# An antibody Fv against a Chitinophaga DUF4248 protein

The target was a DUF4248 domain-containing protein from Chitinophaga: MKEKEAFRIKAMNTKELANSYGVSRRVFNTWLQPFIADIGPRRGHYFTTLQVKMILDKLGPYNLGAE

The starting binder was this antibody Fv: VH: QVQLQQSGAELSKPGASVKMSCKASGYTFAFYFMHWIKQRPGQGLEWIGYILAKRGKIEYNQNFKDKATLTADKSSSTAYMELSSLTSEDSAVYYCARQELPYLYWGQGTTLTVSS VL: DIQLTQSPSSLAVSAGDNVTMSCKSSQSVFSEITDKNQLAWYQQKPGQSPKLLIYWASTRESGVPDRFTGSGSGTDFTLTISRVQVEDLAIYYCHQMYSPPTFGGGTKLEIK

Here is the predicted structure of the unmutated complex.
């Protein structure tokens, strides 16, 4: 059973993702720019769970240890 | 004021390696992609790759994966590119460029001449 | 990969003419996150590095004369230079930032 995977990845907006990475929304949007075509359009103001997973794959996980 | 100061012109022999630099000032270096672009004489612009020092993210154009190595030193706000196994095809001007949404701010270029 | 095709490859005109050049992308460069077309135009004068003219397809960079106009959306983009001046002699490149970033082949503008 993969309950930890489903529970930890959720839909997030730009502000939530930027805060999770510890940067401003402007910096975060700059980071996404090369990958936006792969990620696709948001659902309203939110990235879906699948899109958030793709962002984590492209940028690495936020809140990494040691840092 | 954003400034990108690239290292001076290089004259190299075939088979050698060269490492050129791009020193950034006027912004938080580690937070923005640094791109490298090649332009051979009378030719267009070829994207080599980029590095995002804050995340350790590096991507290369497939044509340059075995040619170029991108690194960065956050403490000196300097990006580096090393070109290996030089040939006459590597003779070009090489630009570093800082990414902004959605455009590039370019350095002055470094001219590399590879002569036999 | 998104290919950018510029046309014409070169043109020669007299000072005072109006010129138009095209950049076509193989895929849309519109971003729903920024609500902008992610396309830029650069001017490269002889012996110089490229300089930004237009970003988001139609927004002029600070200090760029208003005779430079960018237009278009999706896949079809145009740079127009009205009342061309001698100092406009350059190669003009379009550029898109989606990975992998790509440049158009350039349009060389010559002034008689």
């Amino acid at each position: 059973m993969k309950e930890k995977e489903a529970f930890r990845i959720k839909a997030m907006n730009t502000k939530e993702l930027a805060n999770s990475y510890g940067v401003s929304r402007r910096v975060f949007n700059t980071w996404l720019q090369p990958f936006i075509a792969d990620i696709g359009p948001r659902r309203g103001h939110y990235f879906t769970t699948l899109q958030v997973k793709m962002i984590l794959d492209k940028l690495g996980p936020y809140n990494l240890g040691a840092e | 004021q954003v400034q990108l100061q690239q290292s001076g012109a290089e004259l190299s022999k075939p088979g050698a390696s060269v490492k050129m630099s791009c020193k950034a000032s006027g912004y938080t270096f580690a937070f923005y992609f640094m791109h490298w672009i090649k332009q051979r004489p009378g030719q267009g612009l070829e994207w080599i790759g980029y590095i995002l020092a804050k995340r350790g993210k590096i991507e290369y154009n497939q044509n340059f994966k075995d040619k170029a190595t991108l690194t960065a030193d956050k403490s000196s706000s300097t990006a580096y590119m090393e070109l290996s196994s030089l040939t006459s095809e590597d003779s070009a001007v090489y630009y570093c460029a800082r990414q902004e949404l959605p455009y590039l701010y370019w350095g002055q270029g470094t001219t590399l001449t590879v002569s036999s | 990969d998104i290919q950018l095709t510029q046309s014409p490859s070169s043109l020669a005109v007299s000072a005072g003419d109006n010129v138009t050049m095209s950049c076509k992308s193989s895929q849309s460069v519109f971003s729903e996150i920024t609500d902008k077309n992610q396309l830029a135009w650069y001017q490269q004068k002889p012996g110089q590095s490229p300089k930004l003219l237009i970003y988001w397809a139609s927004t002029r960079e600070s200090g760029v004369p208003d005779r430079f106009t960018g237009s278009g959306s999706g896949t079809d983009f145009t740079l127009t230079i009205s009342r061309v001046q001698v100092e406009d002699l350059a190669i003009y490149y379009c550029h898109q930032m989606y990975s992998p970033p790509t440049f158009g082949g350039g349009t060389k503008l010559e002034i008689k």

Binder residues are labelled VH or VL, and all others belong to the target. Numbering is sequential along each chain, not by an antibody scheme. Every structure and binding outcome here came from a computer prediction, and none was measured.

The site was largely helical. VH gathered around W31 and P34, with VH F31, VH F33, VH L52, VH K54 and VH R55 all meeting the tryptophan, while CDR-H3 lay against N29 and T30. VL covered the stretch from Q33 to A37 and reached P41 and F47. Each mutant was built on, and compared with, the best design so far, called the reference.

## CDR-H2 and W31

The first mutant, VH K54->R, was predicted to bind much worse. The lysine had rested against W31, and with arginine the complex could not be placed reliably. Both side chains are long and positive, and no contacts were available to explain the difference.

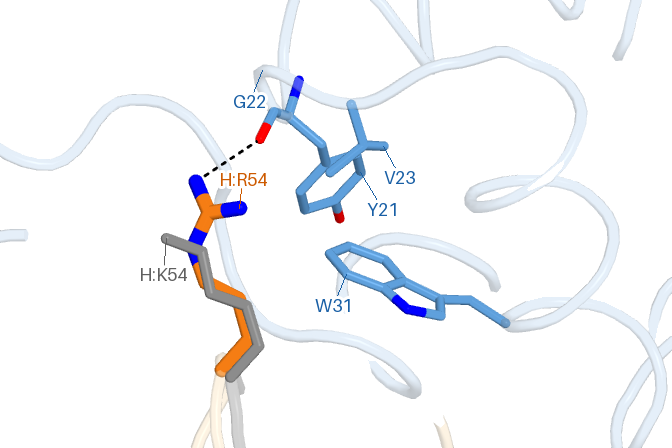
VH K54->R near Y21, V23 and W31, with the old side chain gray, the new one orange and target residues blue. Here and below, any dashes link polar atoms that lie close in one sampled model; the text goes by what most predictions agree on, which may be fewer bonds.

With VH R55->N, the modelled interface deteriorated. Arginine had lain against Y21 and W31 and hydrogen-bonded to the backbone of L59 and P61. The mutant's binding position was uncertain, but asparagine was plausibly too short and polar to cover that aromatic surface.

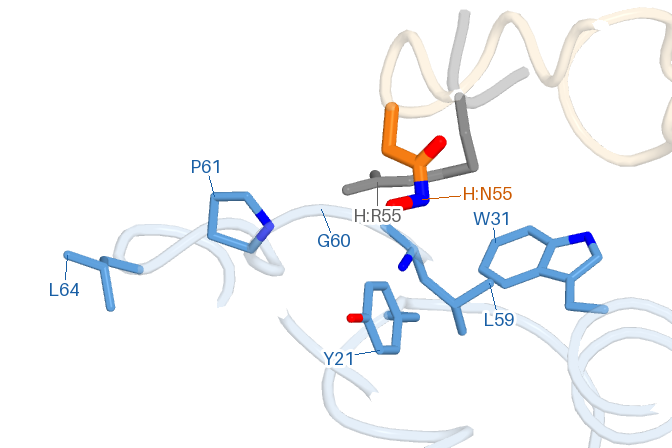
VH R55->N with Y21, W31, L59 and P61.

VH L52->F was predicted to be severely damaging. Leucine had sat against W31, and phenylalanine yielded no dependable arrangement of the complex. A rigid ring may have needed more room than the position offered.

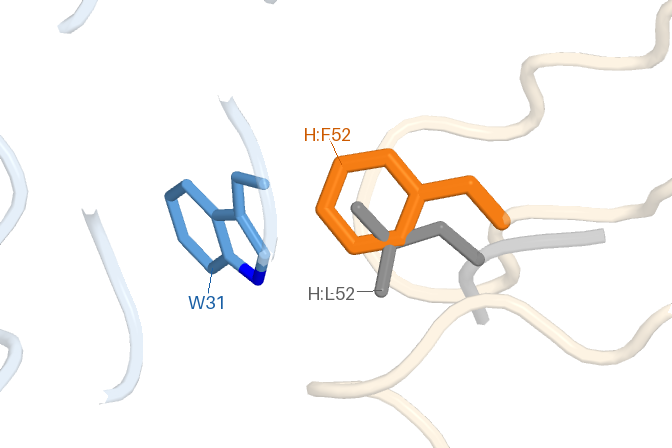
VH L52->F beside W31.

VH L52->Y was also predicted to bind much worse. Again the leucine contact with W31 gave way to an uncertain complex. Adding a hydroxyl to the ring made no rescue, consistent with a problem of size or shape. The starting design remained the reference.

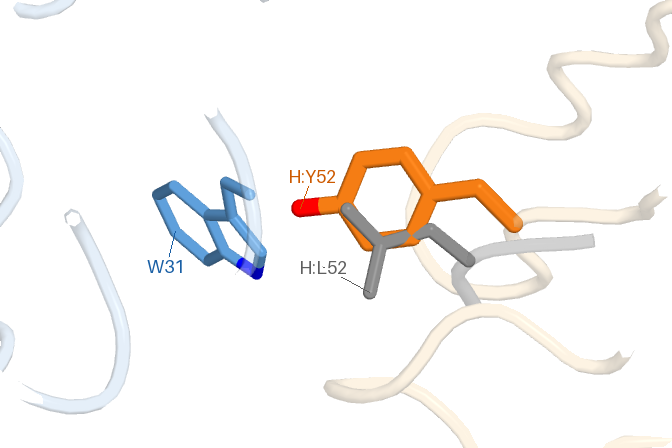
VH L52->Y beside W31.

## The light-chain loops

For VL S99->R, in CDR-L3, the modelled interface improved greatly. Serine had touched P34 and F35, with a hydrogen bond between its backbone and that of P34. Arginine instead lay against A37 and formed a salt bridge with D38, suggesting that a long, positive side chain suited this acidic spot.

Contacts shifted elsewhere too. VH F31 gained V23 and VH Y32 gained V27 and T30, while VH K57 left F35, and VH Q99 and VL Q38 lost their close packing with T30 and Q33, respectively. This mutant became the reference.

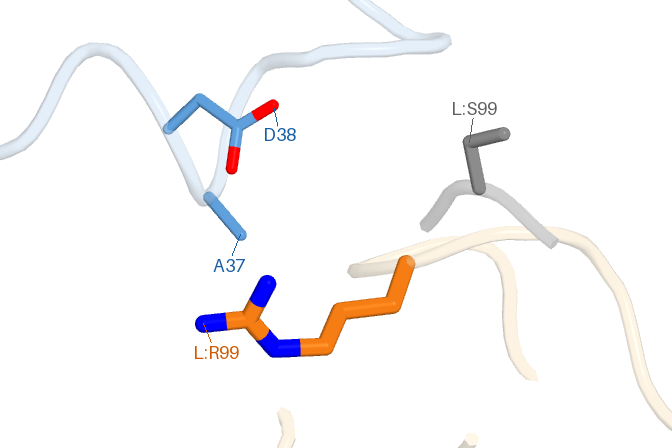
VL S99->R with A37 and D38, the old binder overlaid on the new pose.

Next, VL I33->L in CDR-L1 was predicted to be advantageous. In the reference, isoleucine touched I36, I39 and G40. Leucine kept I36 and I39 and traded G40 for R42 and F47. Branching farther from the backbone probably fitted this mostly hydrophobic patch better. The new reference carried both VL mutations.

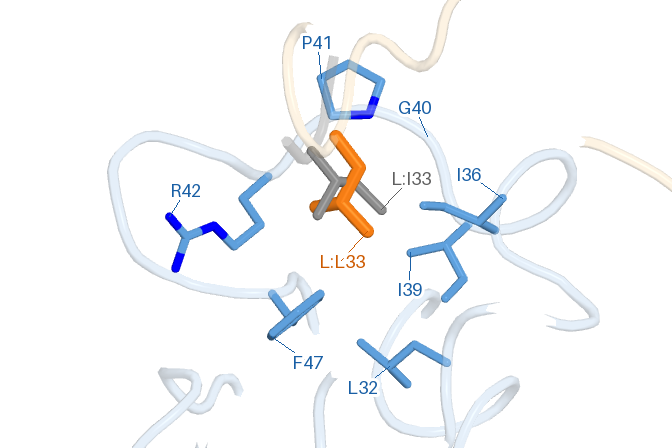
VL I33->L among I36, I39, G40, R42 and F47.

## The heavy-chain side of the site

VH K54->R, tried on this reference, was predicted to be tolerated, without a gain, so lysine stayed. Arginine rested against W31 just as lysine had. The contacts did not explain the contrast with the first mutant, but the same mutation evidently could fare differently in another background.

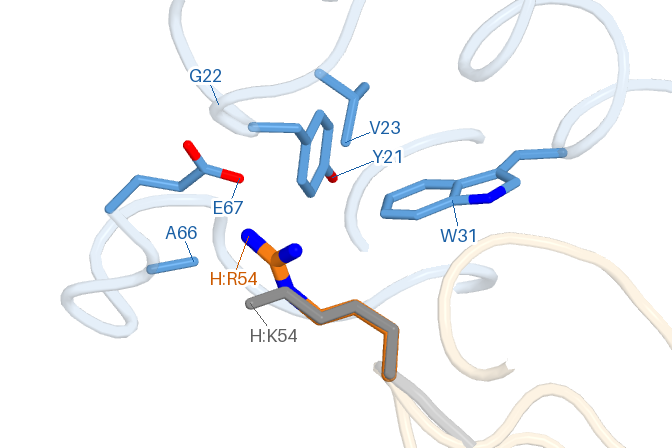
VH K54->R near Y21, V23, W31 and E67.

The modelled interface was essentially as good after VH K57->R, which was not kept. Both residues hydrogen-bonded to the backbone of K58. Arginine leaned on K58 instead of L59, bringing like charges close together, which may have offset any benefit from its larger head group.

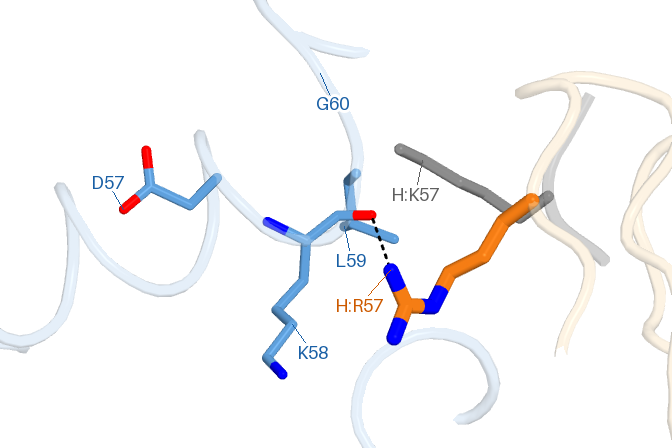
VH K57->R with K58 and L59.

VH R55->S was predicted to bind worse. Arginine had covered Y21 and W31 and bonded to the backbone of L59, G60 and P61, whereas serine made no lasting contact with the target. Like asparagine, it seemed too small and polar to fill the space.

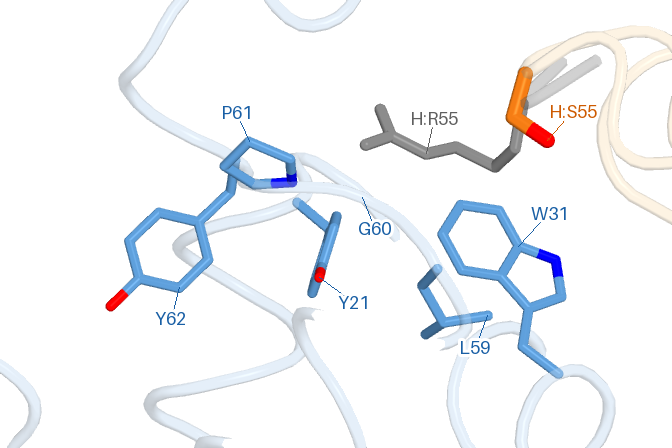
VH R55->S with Y21, W31 and L59 to P61.

Predicted binding was about the same for VH F31->H, in CDR-H1. Histidine lost V23 but kept the contact with V27 and the backbone hydrogen bond to W31. A smaller, more polar ring apparently sufficed, though the reference retained phenylalanine.

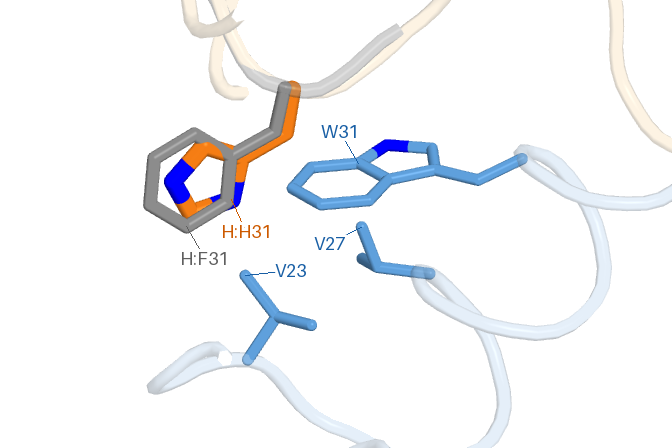
VH F31->H with V23, V27 and W31.

## VL along I36, A37 and D38

VL R99->K was predicted to be tolerated and was not carried forward. Lysine still lay against A37, but the salt bridge with D38 was gone. That particular pairing therefore seemed dispensable, provided the side chain remained long and positive.

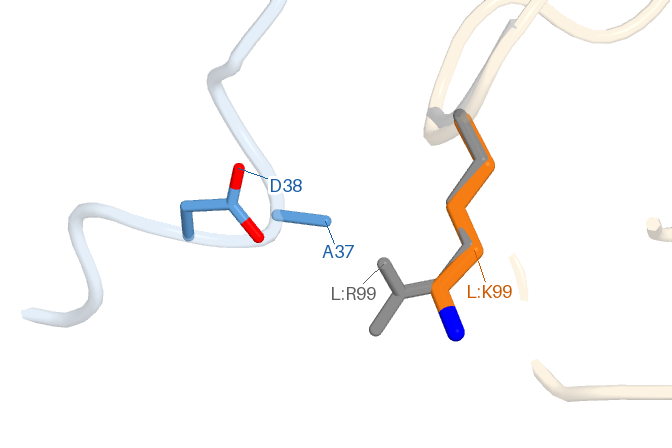
VL R99->K with A37 and D38.

With VL T34->N, the modelled interface neither improved nor deteriorated, and threonine stayed. Each residue only grazed I36, although VL Q38 gained a contact with I36 in the mutant. This peripheral position probably had little at stake in an exchange of small polar residues.

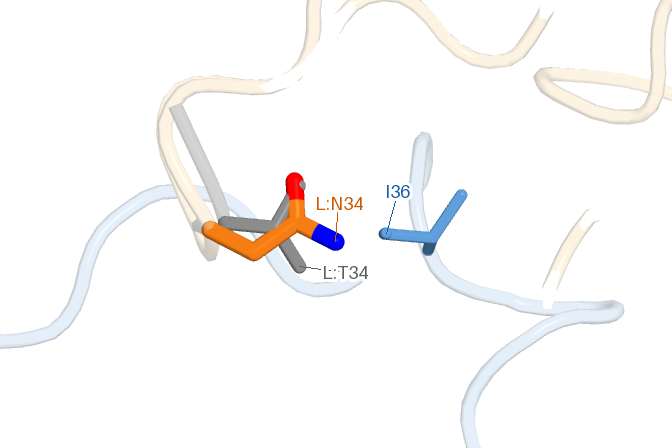
VL T34->N beside I36.

## VH around T30 and W31

On the current reference, VH L52->F was predicted to be damaging, though less so than before. Phenylalanine still met W31, but VH R55 shifted its packing from W31 to L59, VH K57 lost its hydrogen bond to K58, and VH Y32 left V27. The ring appeared to displace its neighbours, supporting the idea of limited room.

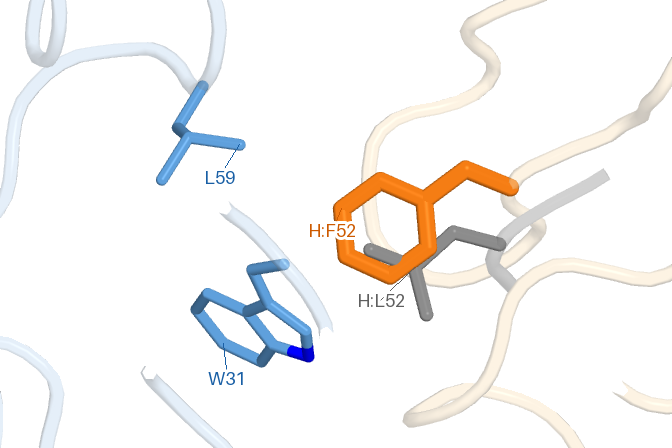
VH L52->F with W31 and L59.

The modelled interface deteriorated sharply with VH Q99->S, in CDR-H3. Glutamine had hydrogen-bonded to the backbone of T30 and rested on Q33, and serine held neither, presumably for lack of reach. VH L101 and VL S31 picked up Q33 and VL E32 bonded to R42, but nonpolar contacts with V27, I36 and I39 were lost.

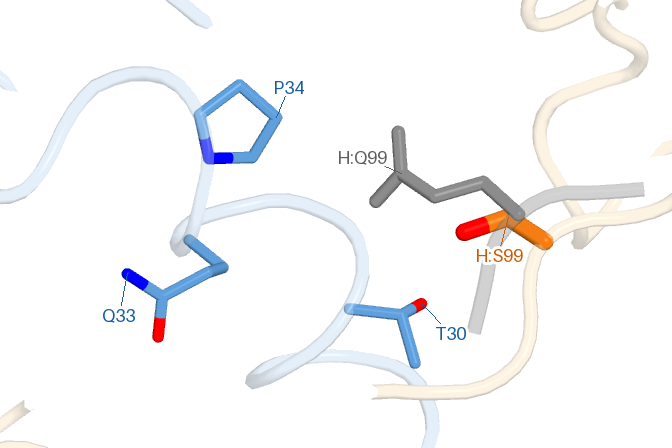
VH Q99->S with T30, Q33 and P34.

VH R55->L was predicted to bind about as well as the reference, which kept arginine. Leucine gave up Y21 and the hydrogen bonds to the target backbone, yet lay against W31 and L59. Alongside asparagine and serine, this suggested that nonpolar bulk against W31 could serve without charge or hydrogen bonding.

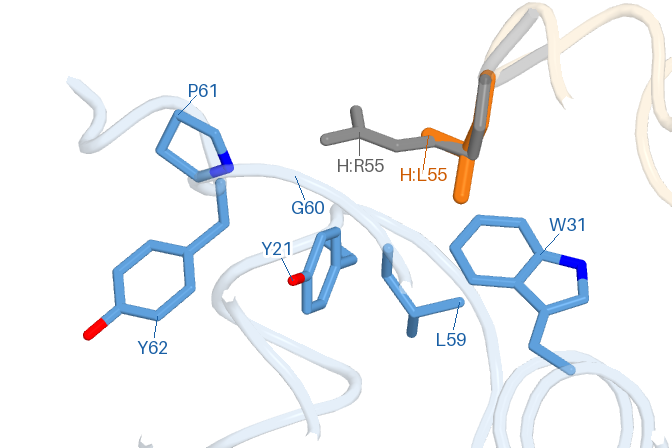
VH R55->L with Y21, W31 and L59 to P61.

VH F31->P was predicted to be damaging. The backbone hydrogen bond to W31 survived, but contacts with V23 and V27 did not. VH F33 gained T30, while VH K57 lost its bond to K58. Since histidine had kept V27, losing that contact was a plausible cause, as was proline's constraint on the loop.

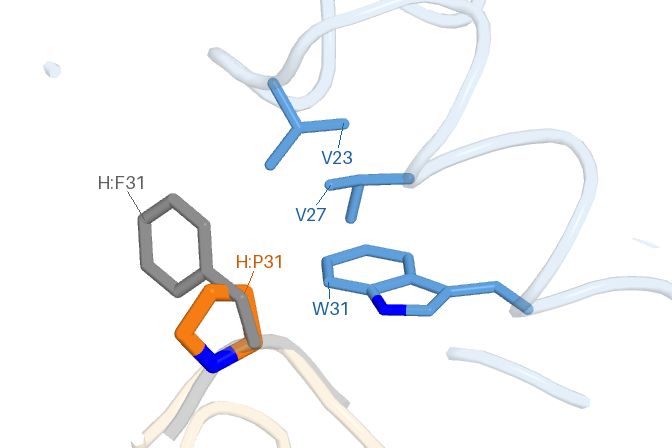
VH F31->P with V23, V27 and W31.

## CDR-L3 and A37

The mutant VL Y98->M was predicted to bind far worse. Tyrosine had spanned I36 and A37. Methionine kept A37 and added a hydrogen bond between their backbones, but lost I36, while VH F31 and VH Y32 came away from V27, and VH F31 from V23 too. The broad ring may have helped seat the whole Fv.

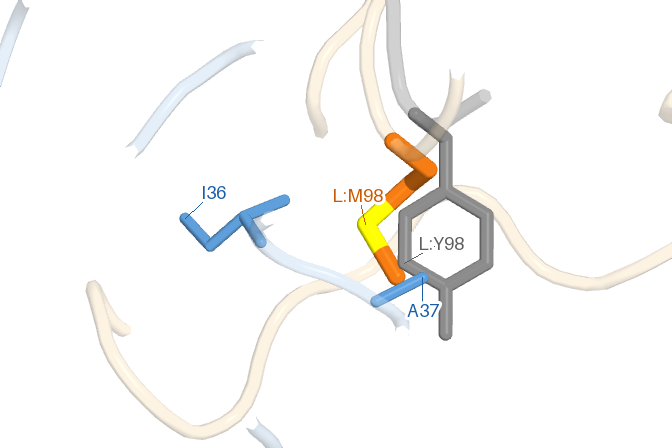
VL Y98->M with I36 and A37.

After VL R99->Y, the modelled interface deteriorated markedly. Tyrosine touched P34, as serine had, instead of A37 and D38. VH F33 and VH Q99 gained packing against T30, but VL S31 lost I36 and VL L33 lost I39. Bulk alone apparently could not replace a flexible, positive side chain.

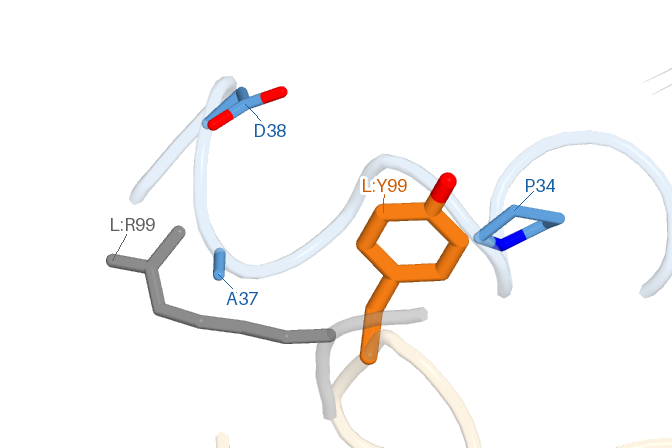
VL R99->Y with P34, A37 and D38.

## The whole interface

The best design carried VL S99->R and VL I33->L. It was predicted to bind far better than the start, with a confidently modelled interface: VH: QVQLQQSGAELSKPGASVKMSCKASGYTFAFYFMHWIKQRPGQGLEWIGYILAKRGKIEYNQNFKDKATLTADKSSSTAYMELSSLTSEDSAVYYCARQELPYLYWGQGTTLTVSS VL: DIQLTQSPSSLAVSAGDNVTMSCKSSQSVFSELTDKNQLAWYQQKPGQSPKLLIYWASTRESGVPDRFTGSGSGTDFTLTISRVQVEDLAIYYCHQMYRPPTFGGGTKLEIK

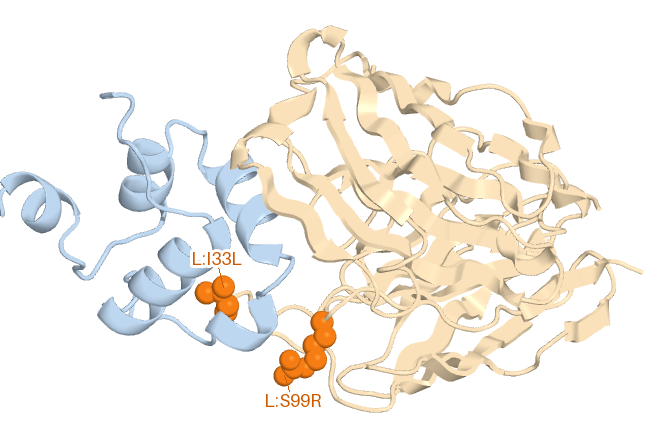
The final complex, with the target pale blue, the binder pale orange and the changed side chains as orange spheres.

On the VL side, the predictions favored arginine or lysine at VL 99, beside A37 and D38, tyrosine at VL 98, across I36 and A37, and leucine at VL 33, against I36, I39 and F47. On the VH side, they favored phenylalanine or histidine at VH 31, over V27, and glutamine at VH 99, reaching the T30 backbone. W31 was best met by leucine at VH 52 and by arginine or leucine at VH 55.

VH 57 and VL 34 accepted conservative changes, as did VH 54 once the VL mutations were present. The predictions argued against aromatic rings at VH 52, short polar residues at VH 55 and VH 99, proline at VH 31, methionine at VL 98, and serine or tyrosine at VL 99.